The target is a helix-turn-helix domain-containing protein from Bacillales.

Target sequence: MQFGGILKAVRQKAGFSQEELAHRLNMNQSDISKIETDRKVPDAFTFIQWIQLTNTPEVMMAFLYGIDAFTIMSDFIQTIPIGGFIAWLFS

Starting binder: SSPIEQLLQALMPFARDVEEDVIEDMKRFKRNAIAELARSTDPEERRELKRNIGILMLILIAREMAEAQ

The predicted pose of the binder on its target:
Amino acid sequence: MQFGGILKAVRQKAGFSQEELAHRLNMNQSDISKIETDRKVPDAFTFIQWIQLTNTPEVMMAFLYGIDAFTIMSDFIQTIPIGGFIAWLFS
Amino acid sequence: SSPIEQLLQALMPFARDVEEDVIEDMKRFKRNAIAELARSTDPEERRELKRNIGILMLILIAREMAEAQ
Repeated sequence: MQFGGILKAVRQKAGFSQEELAHRLNMNQSDISKIETDRKVPDAFTFIQWIQLTNTPEVMMAFLYGIDAFTIMSDFIQTIPIGGFIAWLFS
Repeated sequence: SSPIEQLLQALMPFARDVEEDVIEDMKRFKRNAIAELARSTDPEERRELKRNIGILMLILIAREMAEAQ
């Protein structure tokens, strides 16, 4: 599972073109395009620099807390009326 | 408020501005990951799927919260 769409969104929110971000990362623009379309997996250093350059620490925190978020929300399924929340999860 | 709730609120400005086609892609990835989890028996694969679903849920819920304001 790759998250190219999230990386595209953080780049766009920061106002960088693919070419501008590539320059700052010392990468080719084609590498940025491949990462954003899930055709290439960025290494950990590239991912961290991408988040730092775009100033989106909340997105980094989402990646760090993802397993905890799944656990908490999975537990809520057992305690919440089933129709609306379950439908949302599978939509 | 809990750490997850604080993170959701921090994600709201970001999630508000995500383009709709990216949101739809994230929803599709979430549905696919949930389906894969239902049939997976490999513990490492299951952990990765759960983490990915959690990431997607955080951002998509923050989007819903931002739209409700």

All structures and effects here come from a structural model, so they are plausible predictions that no experiment has checked.

The first variant is K50→I/I55→F/M57→A, all in the binder's third helix. K50 rests on the target's I67 and F70, I55 on its F3 and F63, and M57 on its M73 and L89. Predicted affinity is higher, and all three mutations carry forward. I50 keeps the same partners, A57 touches target M73 and W88, and F55 reaches further, adding target I6, F47, V59 and A62. The ring may fill that hydrophobic patch better, though its effect can't be separated from the others.

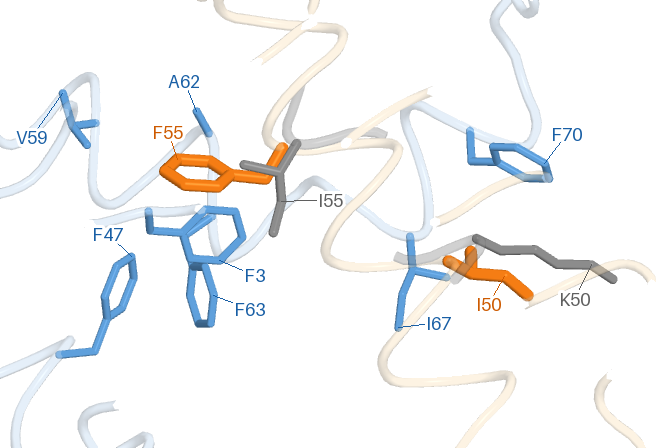
Binder I55→F and K50→I near target F3, F63, I67 and F70, with old side chains gray, new ones orange and target residues blue. Each close-up shows one of several predicted models, with close polar atoms joined by dashes; the text goes by what most predictions agree on, which may be fewer bonds.

A57→S then adds a hydroxyl to the alanine facing target M73 and W88. This gives much lower predicted affinity and no reliable binding pose. A polar group probably pays for shedding water here without finding a hydrogen-bond partner.

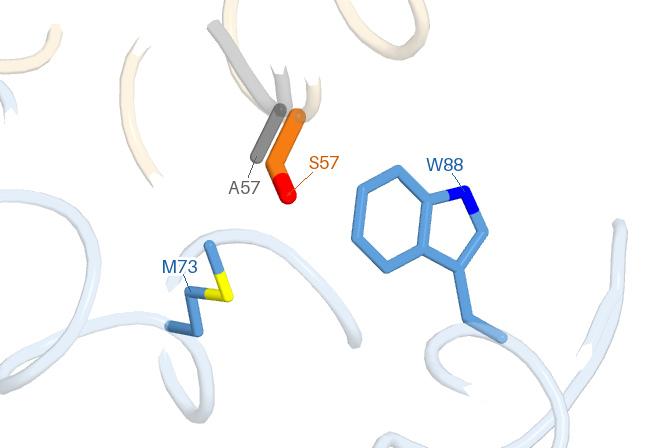
A57→S by target M73 and W88, overlaid on the earlier pose.

Next is R51→M/F55→M/L56→F. R51 lies against target F63 and I67, F55 occupies its hydrophobic patch, and L56 touches target F3. Predicted affinity is far lower, and the model can't place the binder with confidence. All three replacements are nonpolar, so shape may be the problem, or perhaps the loss of arginine's charge.

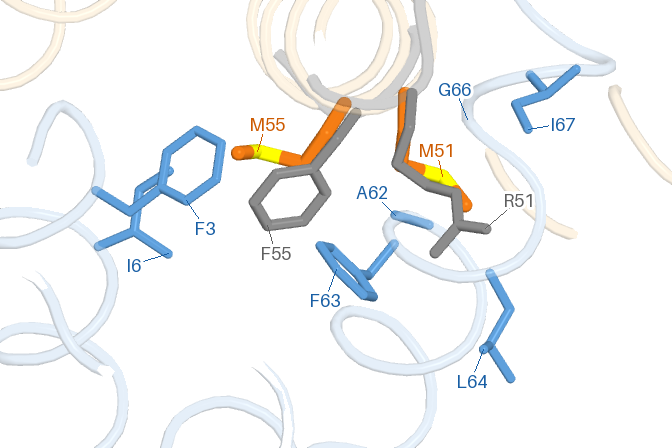
F55→M and R51→M near target F3, F63 and I67, overlaid on the earlier pose.

In F29→M/R31→W/G54→Q, two of the old residues make only glancing contact: F29 with target M1, Q2 and D38, and G54 with target G66, A69, F70 and M73. R31 sits on target F90 and S91, hydrogen-bonding to the S91 backbone. The variant has much lower predicted affinity and no convincing pose. Tryptophan may lose that bond, or glutamine may not fit where glycine did.

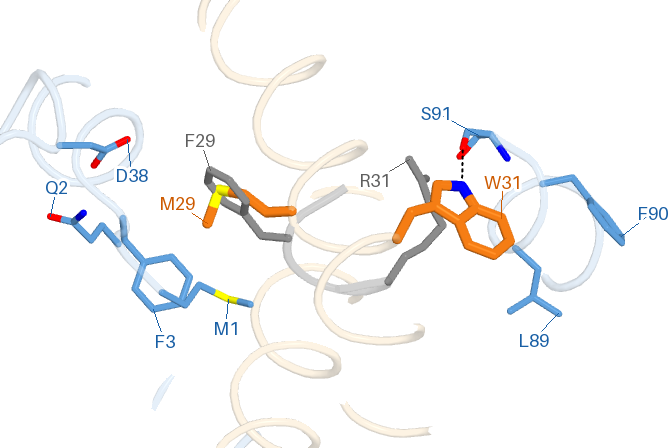
R31→W and F29→M with target M1, Q2, F90 and S91.

F29→D on its own swaps that lightly engaged ring in the second helix for a small acid. Predicted affinity comes out higher, making this the best design so far. D29 touches target M1, while binder L56 picks up M1 and binder I61 regains target M73. Removing a bulky, underused side chain may let the target's N-terminus settle closer.

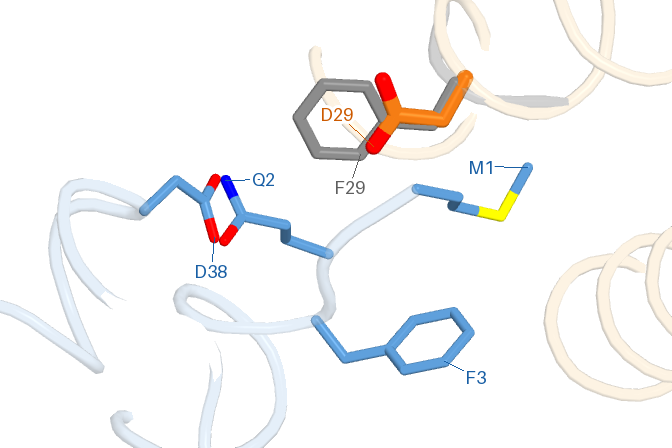
F29→D beside target M1, Q2, F3 and D38.

The variant E19→N/K27→L/L58→K/I61→T alters two fringe residues, E19 near target K8 and Q12, and K27 near target S91. It also alters L58, which sits on target A62 and A69, and I61, on target M73 and W88. Predicted affinity ends up far lower, with the pose unresolved. A lysine charge against two alanines is my main suspect, but it isn't tested alone.

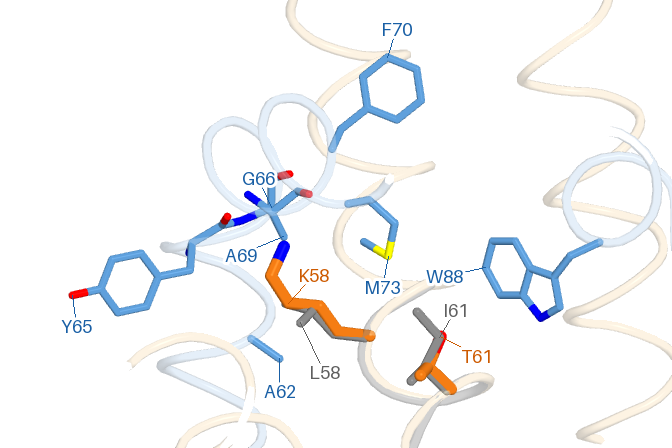
L58→K and I61→T near target A62, A69, M73 and W88, overlaid on the earlier pose.

L11→V shortens a first-helix leucine that contacts target E58, V59 and A62. The result is much lower predicted affinity, with no dependable pose. Valine has less reach and is less comfortable in a helix, and either could matter.

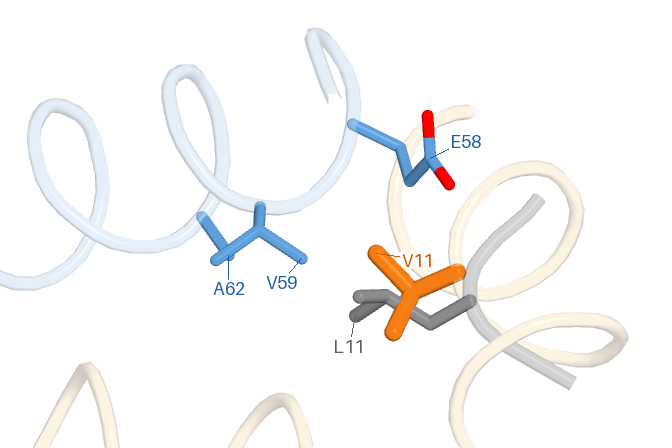
L11→V facing target E58, V59 and A62.

F55→V shrinks the residue nestled among target F3, I6, F47, V59, A62 and F63. Predicted affinity is far lower, and no clear pose emerges. Lost packing may contribute, as may valine's branching right next to the helix backbone.

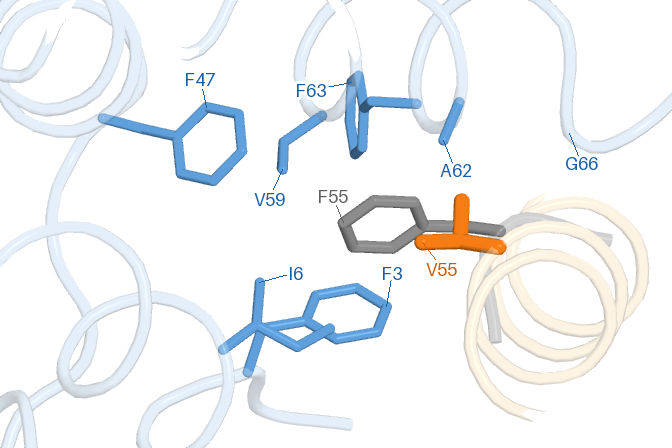
F55→V among target F3, I6, F47, V59, A62 and F63.

I50→K/A57→M restores two starting residues. At this point I50 touches target I67 and F70, and A57 touches only target W88. The pair gives higher predicted affinity and is kept. K50 holds on to F70, M57 spans target M73, W88 and L89, and binder K30 gains a hydrogen bond to the L89 backbone. Methionine's reach is a plausible reason, and the result hints that the first variant's gain came from F55.

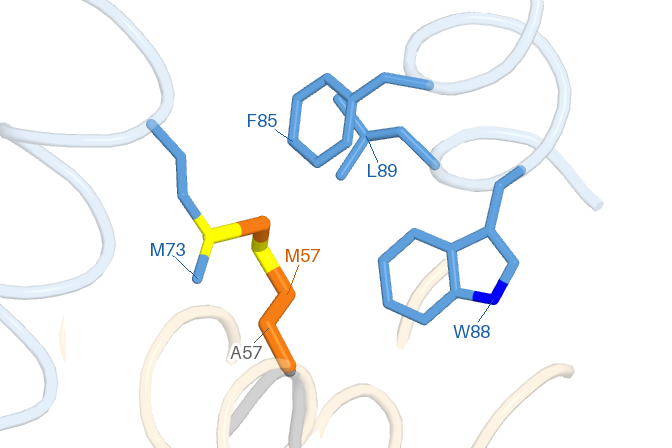
A57→M with target M73, F85, W88 and L89.

Then comes T41→S/N52→D/F55→A/I61→G. T41 is in a loop with no lasting target contact. N52 touches target M1 and F3, F55 covers target F3, I6, V59, A62 and F63, and I61 meets target M73 and W88. Predicted affinity is higher, and this becomes the best design so far.

D52 hydrogen-bonds to the backbone of target Q2 and lies against Q2 and F3. A55 keeps just target A62 and F63, while S41 and G61 have no steady partners. Binder F14 gains target T56 and E58, and binder V18 gains target A9. The new bond and a reseated binder may outweigh the lost packing. No single mutation can take credit, but a large residue at 55 is evidently not required in this setting.

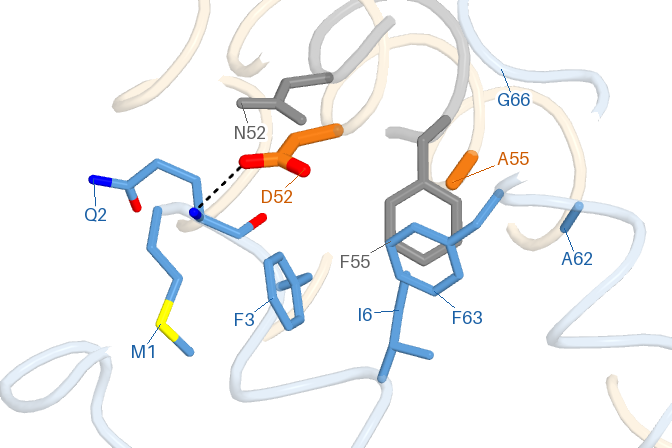
F55→A and N52→D near target Q2, F3, A62 and F63.

L7→D/L11→G/R31→G/L58→Q replaces L7 on target M61 and Y65, L11 on target E58, R31 on target F90, and L58 on target A62 and A69. With these, predicted affinity is far lower and the binder has no settled position. Stripping several nonpolar contacts while putting two glycines into helices probably hurts both interface and fold.

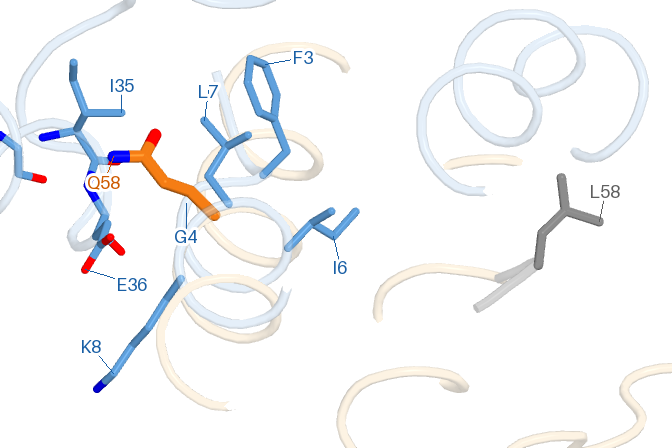
L58→Q overlaid on the earlier pose, with target residues including F3, I6 and L7.

D52→N/L56→R changes the aspartate bonded to the target's Q2 backbone and the leucine now resting on target I6. Much lower predicted affinity follows. N52 touches only target M1, R56 takes over bonding to the Q2 backbone, and binder F14 loses target T56 and E58. A salt bridge from binder D17 to target K13 appears but doesn't compensate. Arginine may be a poor substitute for leucine's packing, although reverting D52 could matter as much.

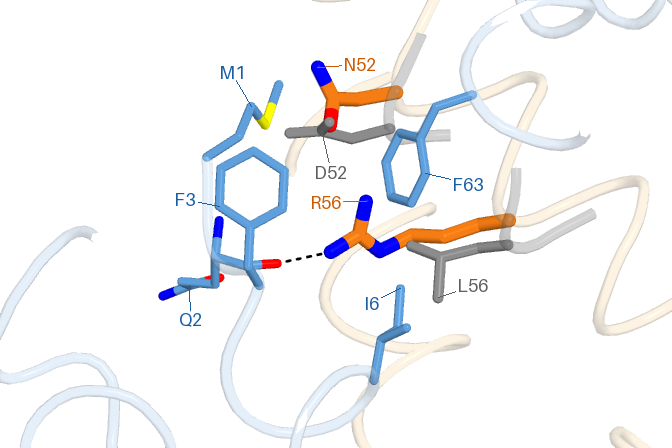
D52→N and L56→R near target M1, Q2, F3 and I6.

R47→L/L56→I replaces residues touching target I67 and I6, respectively. Predicted affinity is essentially unchanged, so the best design so far stands. Both new side chains keep those partners, suggesting that nonpolar contact is enough at each site and that R47's charge adds little.

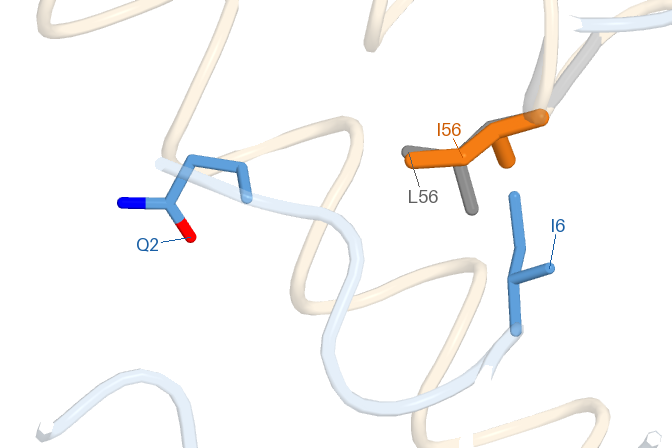
L56→I beside target Q2 and I6.

In L7→R/D25→S/D52→F/A55→Q, L7 starts on target M61 and Y65, D25 in a salt bridge with target K8, D52 bonded to the target's Q2 backbone, and A55 on target A62 and F63. Predicted affinity is much lower, without a trustworthy pose. The variant removes two polar anchors and puts polar groups on two hydrophobic patches, so the blame could lie with any of them.

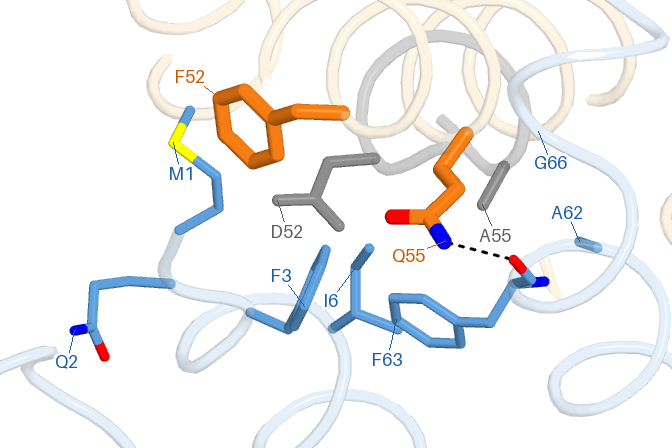
A55→Q and D52→F near target Q2, F3, A62 and F63.

K50→H puts a ring in place of the lysine lying on target F70. For this variant, predicted affinity is far lower. H50 still touches F70, but binder L37 loses it, binder R47 loses target I67, and binder D52 loses its packing against target Q2. Since lysine and isoleucine have both served here, an aliphatic chain may fit better than a rigid, polar ring.

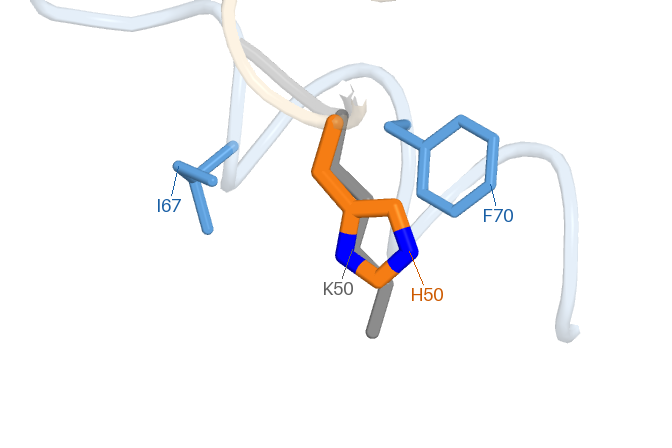
K50→H next to target I67 and F70.

V18→W enlarges a loop residue that touches target A9. It leaves predicted affinity much lower and the pose uncertain. There is probably too little room for tryptophan against this target helix.

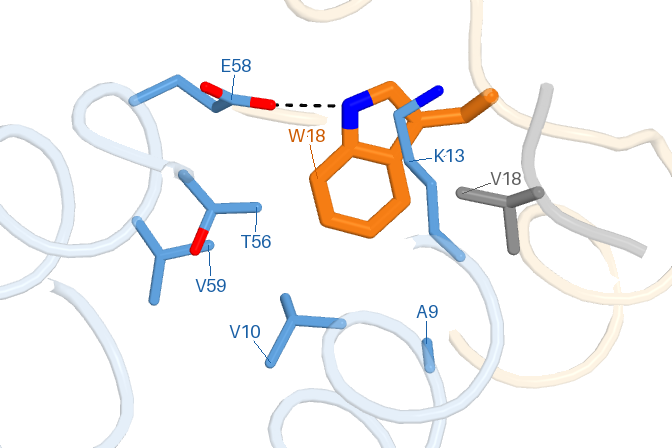
V18→W near target A9, V10 and K13.

The best design overall is the one produced by T41→S/N52→D/F55→A/I61→G. It differs from the start by F29→D/T41→S/N52→D/I55→A/I61→G and has much higher predicted affinity, with a confidently modelled interface.

Final binder: SSPIEQLLQALMPFARDVEEDVIEDMKRDKRNAIAELARSSDPEERRELKRDIGALMLILGAREMAEAQ

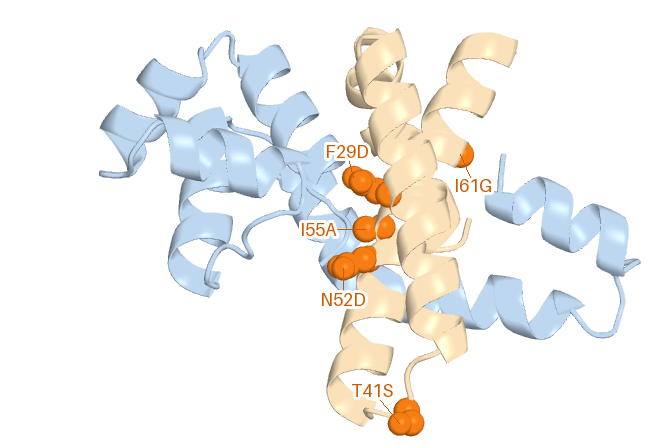
The whole final complex, with the target pale blue, the binder pale orange and side chains that differ from the start as orange spheres.

For this target, the predictions favor a mostly nonpolar third helix: leucine or isoleucine at 56 against target I6, M57 against target M73 and W88, L58 against target A62 and A69, and an aliphatic stretch like that of K50 against target F70. Position 55 depends on context, with phenylalanine or alanine doing well in different backgrounds. Binder L7, L11 and F14 cover a second strip including target M61, Y65, E58 and V59, with the compact V18 on target A9.

Polar contacts complete the modelled interface. Binder D29 and D52 bond to the backbones of target G5 and Q2, though D29 also sits near the like-charged target D38. Binder D25 pairs with target K8, and binder K30 bonds to the backbones of target W88 and L89.

The clearest things to avoid, each tested alone, are serine at 57, valine at 11 or 55, histidine at 50 and tryptophan at 18. Polar or charged replacements at 7, 55, 56 and 58 also look unfavorable, though that evidence comes only from combined mutations.